Substitutions in a minibinder against a BclA C-terminal domain-containing protein

A phenylalanine on a β-strand, set among mostly small or polar residues, distinguishes the site considered here on a BclA C-terminal domain-containing protein from Bacillota. A 68-residue minibinder meets this surface with two helices. All structures and binding effects described here are computed, and none is an experimental measurement.

Target sequence: MGRLPGPPGPPGPQGPQGPQGPQGPQGPQGICPPCPPGPQGPQGLQGVTGATGTAGAIGATGSPGATGATGSAGANGATGSAGATGAGATGSTGSTGATGPTGTAGGVLSFADFFALMPPDNAATVAPGTDVSFPQDGPTSGTTIFRTSASTFNLSTIGTYQVLFQCSVTEAGQVLLTLNGADVASSVIGRATGTTQMAGMALLQTTVINSIITVRNPAGNSTALTMTPIAGGTRPVSAHLIIIQIA

Starting binder: VDDPAERKVLEEILKDMEKYLEELKEEREEEIATADEDDEEDREIIRRLDFRIERQQKNIEFVRKELA

Predicted complex (target, then binder):
């Protein structure tokens, strides 16, 4: 009496989750000597869960039954093996999931440096409601931060940007950052008296690609600002803008 | 760039960048017309303009590739 092949075994269990990805590389050293190296990047994301194991092998065909008589029924050709009974071992554990993507590099994804020298890099004054000019190009890395004019700067990807800005001015006043024409309230800096510099910083989170930032003498302020390169010396730099993409 | 709205924004950005490049070239021509070849300060101004033009050209090229 022949045996029929057993049914296919059940699918193997799902594989285990993949390992956590490696820690990101250390950020680049800061620009100002002797600056320490940037902080180490965040740890990489955890790997994806491994795939479910393959179905168990089809069970072995049962041994032929004793020959019946007979010719009787033209024996059906042996059923092509029913899947060996999944008495087979549990399917091998699924492969370890791919290592998660390398975490975003620690620290800095892109950066750019823009600055202004002596007049006429800025107009005689920067009127309220108008933007400070930074026509000179410094070091840059990556493709996400670039100027569109002397006073407008494109942040091409949605992300988090650290922005540092400095203006040496002769008047009391304020400057701030704009993002897509809107004042960034947390970026306001100002000074009350004397010829000196204003220096500020902000973190910006963009929500649309190709966002534009500026440094503005805000509308409604009473004073036009004179960008002056003479802040205790003869060196010609009057304003600086540094943009660093950190996420 | 597939999204028509995002494409339009990037096309406007490219127009501004091209306008600024032309302004830089005009500034360079004016500086050359008045420069003293023996004056290091005049040579430095021209070198900075050349660098700014080259940077702007590279940025424009990048944006054109994103639009292609």
């Amino acid at each position: 009496m022949g045996r029929l092949p057993g049914p296919p075994g059940p699918p193997g269990p799902q594989g285990p989750q993949g390992p956590q990805g490696p820690q990101g590389p250390q950020g680049p050293q800061g620009i100002c000597p002797p600056c320490p190296p940037g902080p180490q990047g965040p740890q990489g994301l955890q790997g994806v869960t491994g795939a479910t194991g393959t179905a168990g092998a089809i069970g072995a065909t049962g041994s032929p039954g004793a020959t019946g008589a007979t010719g009787s029924a033209g024996a059906n050709g042996a059923t092509g093996s029913a899947g060996a009974t999944g008495a087979g071992a549990t399917g091998s554990t699924g492969s370890t999931g791919a290592t998660g993507p390398t975490g975003t590099a620690g620290g800095v994804l892109s950066f750019a440096d823009f600055f202004a020298l002596m007049p006429p890099d800025n107009a005689a004054t920067v009127a309220p409601g108008t933007d400070v000019s930074f026509p000179q190009d410094g070091p840059t890395s990556g493709t996400t931060i670039f100027r569109t004019s002397a006073s407008t700067f494109n942040l091409s990807t949605i992300g988090t940007y650290q922005v540092l800005f400095q203006c040496s001015v002769t008047e009391a006043g304020q400057v701030l950052l704009t993002l897509n024409g809107a004042d960034v309230a947390s970026s306001v800096i100002g000074r009350a008296t004397g010829t000196t510099q204003m220096a500020g910083m902000a973190l910006l989170q963009t929500t649309v690609i190709n966002s534009i930032i500026t440094v503005r003498n805000p509308a409604g302020n009473s004073t036009a600002l004179t960008m002056t390169p003479i802040a205790g010396g003869t060196r010609p730099v009057s304003a600086h803008l540094i943009i660093i993409q950190i996420a | 760039v597939d999204d028509p709205a995002e494409r339009k924004v990037l096309e406007e950005i490219l127009k501004d960048m091209e306008k600024y490049l032309e302004e830089l070239k005009e500034e360079r021509e004016e500086e050359i017309a008045t420069a003293d070849e023996d004056d290091e300060e005049d040579r430095e101004i021209i070198r900075r303009l050349d660098f700014r033009i080259e940077r702007q050209q590279k940025n424009i090229e990048f944006v054109r590739k994103e639009l292609a």

The phenylalanine, target F146, initially lies against M17 of binder helix 1 and F62 and V63 of helix 2. Each step modifies the parent, meaning the best design so far, and is judged against it.

Step 1, I13L/Y20M, gives a much poorer predicted binder. On the parent's helix 1, I13 touches target N210, and Y20 lies across target R147, S149 and A150. The variant cannot be placed reliably, so the effects of reshaping one side chain and removing the other's ring cannot be separated.

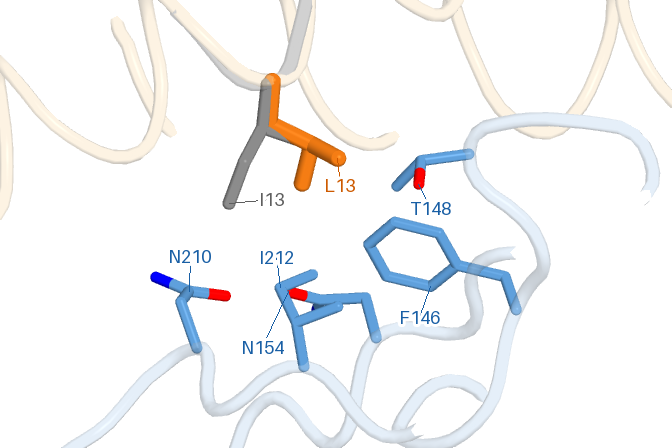
I13L is overlaid on the parent's pose near target F146, N154 and N210, with the old side chain gray, the new one orange and target residues blue. These views use one predicted model apiece and draw its polar contacts as dashes; the text goes by what most predictions agree on, which may be fewer bonds.

In step 2, M17Y/Y20E, computed binding goes down sharply. A rigid ring replaces the flexible methionine against target F146 and T148, while a carboxylate replaces the aromatic surface of binder Y20. Either could disturb the fit, but no trustworthy complex emerges to show how.

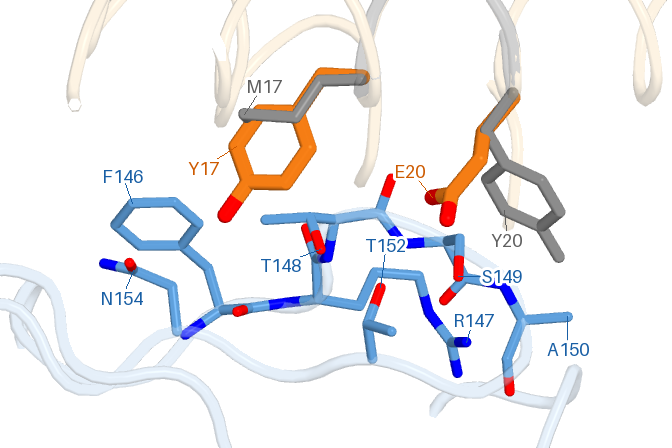
M17Y/Y20E is superimposed on the parent's pose beside target F146, R147, T148, S149 and A150.

Step 3 makes M17F alone and is expected to reduce affinity greatly. Again the binding mode is uncertain. An aromatic ring here is enough to cause the loss, perhaps because the space over target F146 and T148 cannot accommodate it.

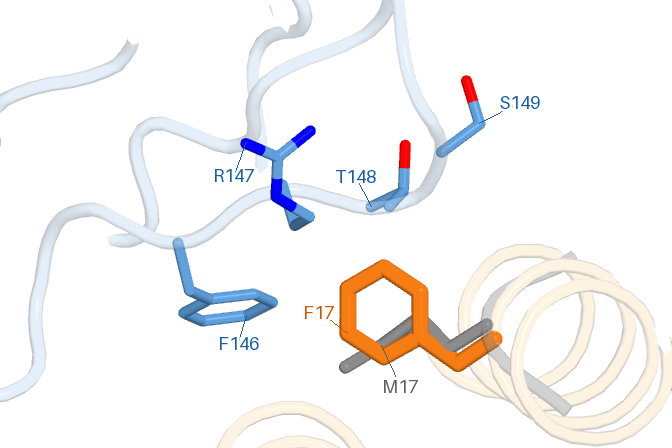
M17F is laid onto the parent's pose next to target F146 and T148.

Step 4, R48W/F51Y on helix 2, is predicted to be very harmful. In the parent, R48 rests on target L117 and F51 on target D137. With no dependable pose for the variant, the fault could lie with the bulky indole, the added hydroxyl or both.

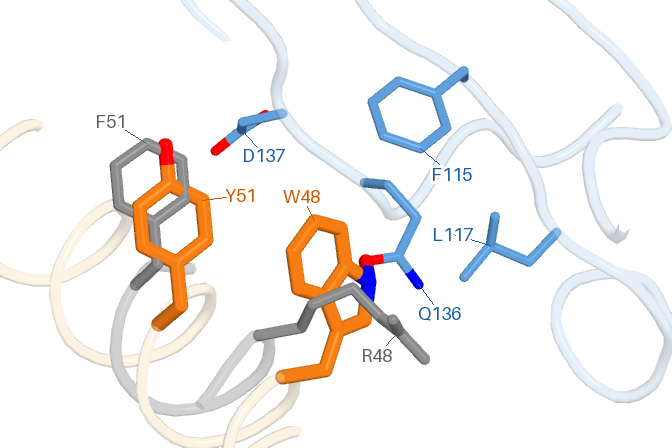
R48W/F51Y is shown with target F115, L117, Q136 and D137.

With I13N in step 5, the modelled interface deteriorates markedly. The asparagine gives up isoleucine's contact with target N210, instead touching target T148 and hydrogen-bonding to N154. A short amide must shed water to enter an interface, and the new bond may not repay that cost and the lost nonpolar packing.

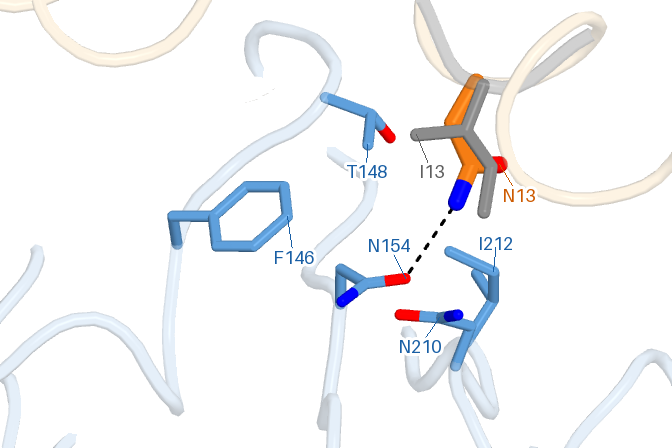
I13N is shown among target T148, N154 and N210.

Step 6, R48Y/F62A, yields a far poorer predicted binder, with no reliable placement. It exchanges the arginine on target L117 for a ring and removes the phenyl group covering target T143 and F146. Both aromatic replacements of binder R48 have fared badly, although neither is tested alone.

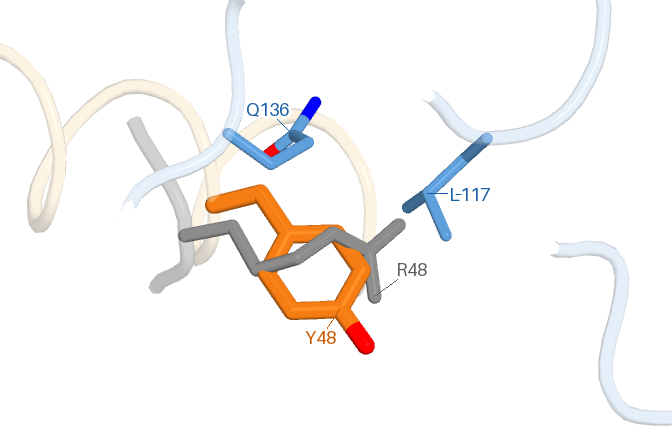
R48Y is shown beside target L117 and Q136.

Step 7, I13R, leaves computed binding about the same, and the starting design remains the parent. The arginine lies along target T148, N154 and I212, hydrogen-bonding to N154 and the backbone of N210, while binder V9 also comes to touch N210. Its long aliphatic stem may supply packing that asparagine cannot, so polarity itself is apparently tolerated here.

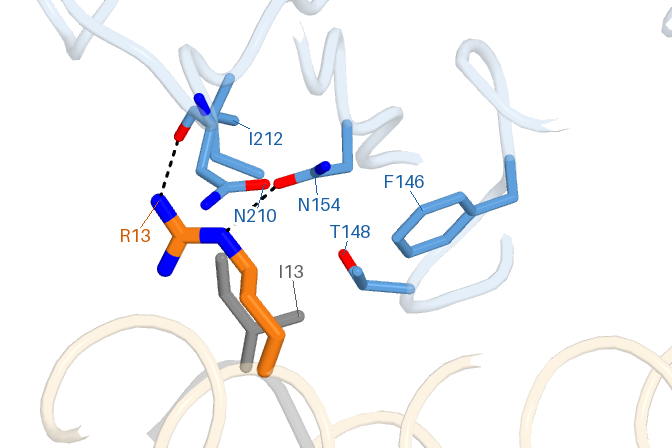
I13R is shown with target T148, N154, N210 and I212.

Step 8, L10W/F62H, is expected to enhance affinity, and the variant becomes the parent. On helix 1, L10 only grazes target N210, whereas tryptophan spreads over target S156 and N210, and binder V9 gains contact with N210. On helix 2, histidine keeps the contact with target T143 but loses that with F146. The broad indole is a plausible source of the gain, though neither substitution is isolated.

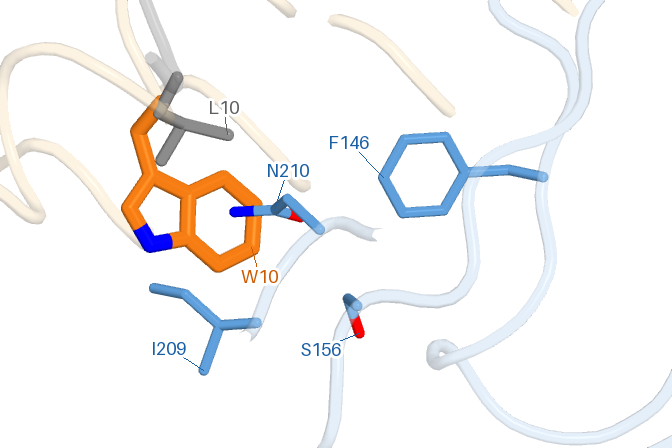
L10W is shown near target S156, I209 and N210.

In step 9, R55E, computed binding falls steeply. The helix 2 arginine lies against target D137 and hydrogen-bonds to the backbone of G138, whereas glutamate scarcely reaches D137. It cannot donate that bond and is probably repelled by the aspartate. The disturbance spreads, with binder Y20, F51 and N59 losing contact with target R147, D137 and F146, respectively.

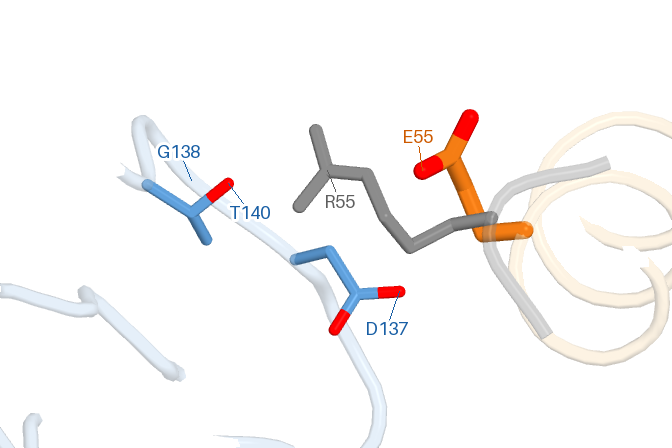
R55E is shown with target D137, G138 and T140.

Step 10, E41R/R52A on helix 2, is predicted to be harmful. The backbone hydrogen bond between binder E41 and target R235 disappears, and R41 finds no lasting partner. Binder R52 lies against target P135 and Q136 and bonds to the P135 backbone, whereas alanine merely brushes D137. Either loss could contribute.

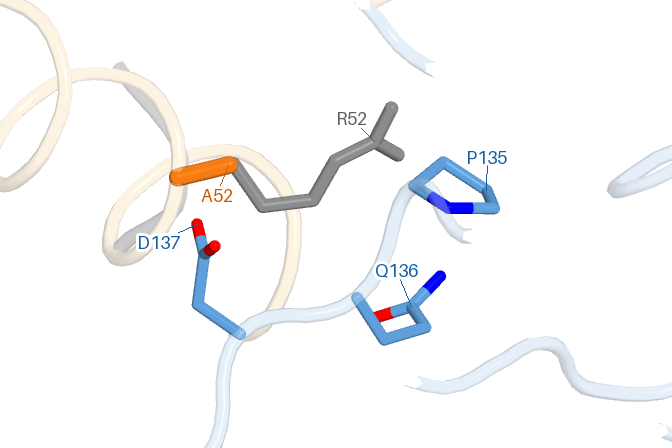
R52A is shown beside target P135, Q136 and D137.

M17V, in step 11, is predicted to be harmless but offers no clear gain and is not retained. Valine preserves the contacts with target F146 and T148, and binder I13 and H62 now also reach F146. Set against the aromatic replacements, this suggests that the position accepts a smaller aliphatic group more readily than a ring.

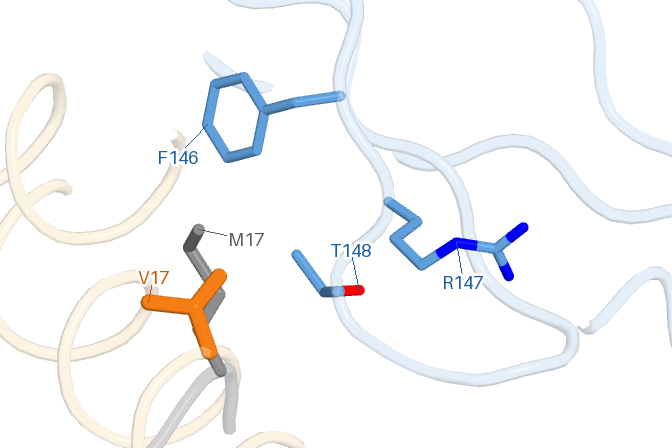
M17V is shown with target F146, R147 and T148.

With V9S in step 12, the modelled interface improves, and the substitution joins L10W/F62H in the parent. Where valine on helix 1 simply touches target N210, serine hydrogen-bonds to it, a small hydroxyl presumably suiting the amide better than methyl groups do. Binder I13 also gains contact with target F146 and N154, and binder H62 bonds to the backbone of target T143, so some benefit may come from closer seating overall.

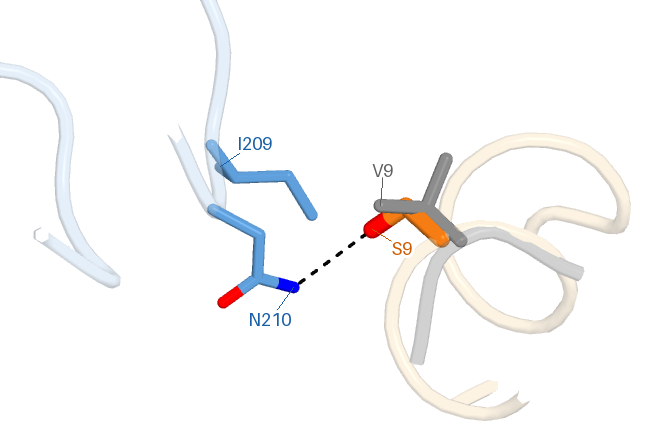
V9S is shown next to target I209 and N210.

Step 13, R52L, is expected to reduce affinity. Leucine touches target Q136 and D137 but cannot reproduce the hydrogen bond to the P135 backbone, and binder H62 loses its bond to target T143. A new salt bridge from binder R55 to target D137 does not make up the difference. As with alanine, the missing hydrogen-bond donor is a likely explanation.

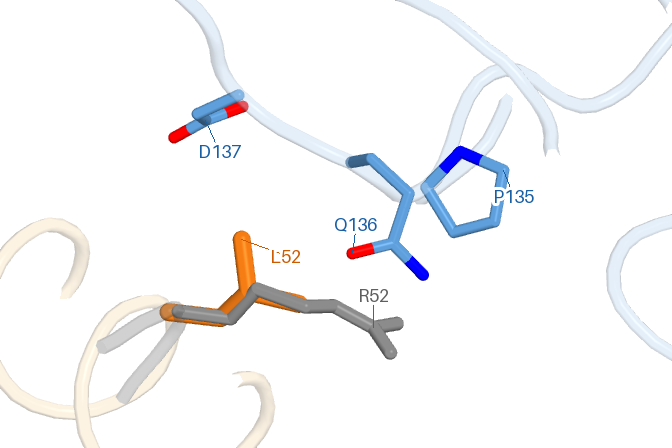
R52L is shown with target P135, Q136 and D137.

Step 14, E18Q, makes no appreciable difference to predicted binding, and the parent stands. Neither the acid nor the amide at this helix 1 position engages the target consistently.

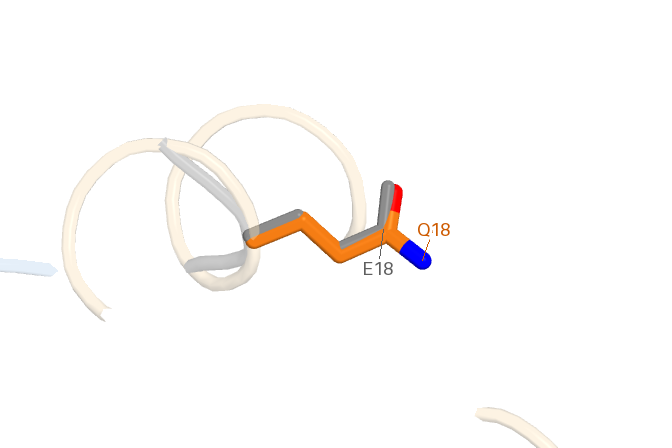
E18Q is shown with no target residue near enough to draw.

Step 15, Y20E/V63L, produces a much poorer predicted binder that cannot be positioned with confidence. It removes the ring lying over target R147, S149 and A150 and enlarges a helix 2 side chain against target F146. Every variant lacking binder Y20 has fared badly, which suggests that the ring matters, although each carries a second substitution.

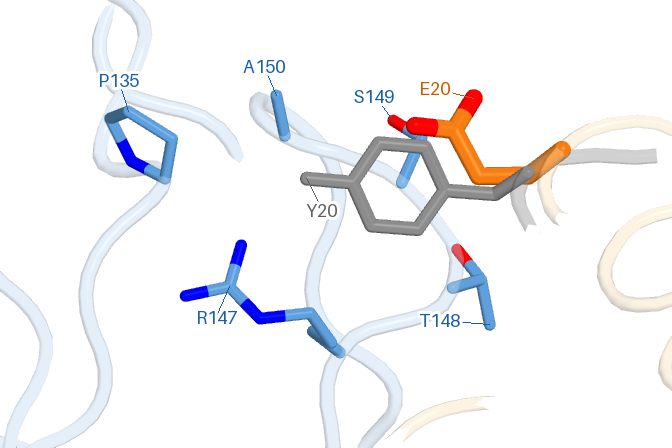
Y20E is shown near target R147, S149 and A150.

After E54S in step 16, computed binding is essentially unchanged, and the substitution is not kept. This helix 2 position has no persistent contact with the target as either glutamate or serine.

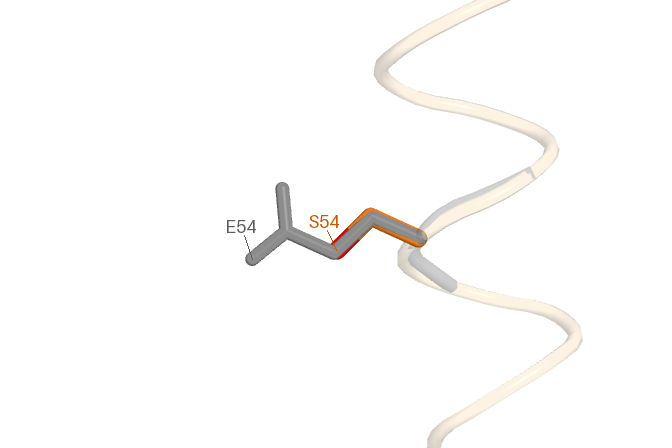
E54S is shown without target residues, none being close enough to draw.

The best design overall is that of step 12, carrying V9S/L10W/F62H. It is a far better predicted binder than the starting design, and its interface is modelled with confidence.

Final binder: VDDPAERKSWEEILKDMEKYLEELKEEREEEIATADEDDEEDREIIRRLDFRIERQQKNIEHVRKELA

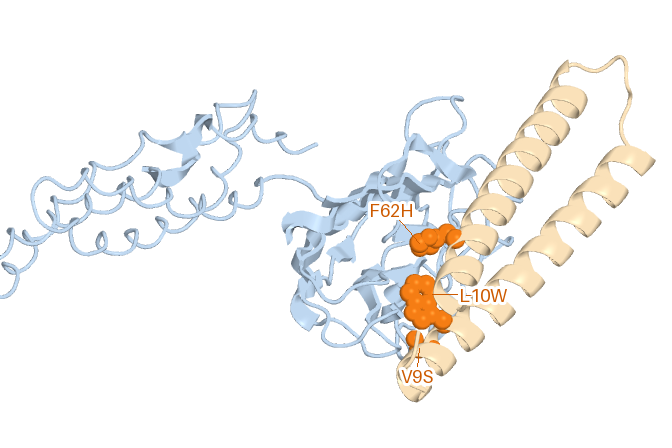
The final complex is shown with the target pale blue, the binder pale orange and the side chains of V9S/L10W/F62H as orange spheres.

The predictions favor a binder that surrounds target F146 with mostly aliphatic side chains and offers hydrogen bonds on either side. Binder I13, M17, N59 and V63 form this centre, where position 17 accepts methionine or valine and position 13 isoleucine or the long side chain of arginine. Near target N210, the preferred binder has a small hydroxyl at 9 and tryptophan at 10, the latter tested only together with histidine at 62, which meets target T143. Arginines at binder positions 52 and 55 bond to the target backbone at P135 and G138. Binder Y20, R48 and F51 appear worth keeping, on the weaker evidence of paired substitutions, while positions 18 and 54 are indifferent to the changes tried. The predictions argue against an aromatic ring at 17, a short amide at 13, a nonpolar replacement at 52 and an acid at 55 facing target D137.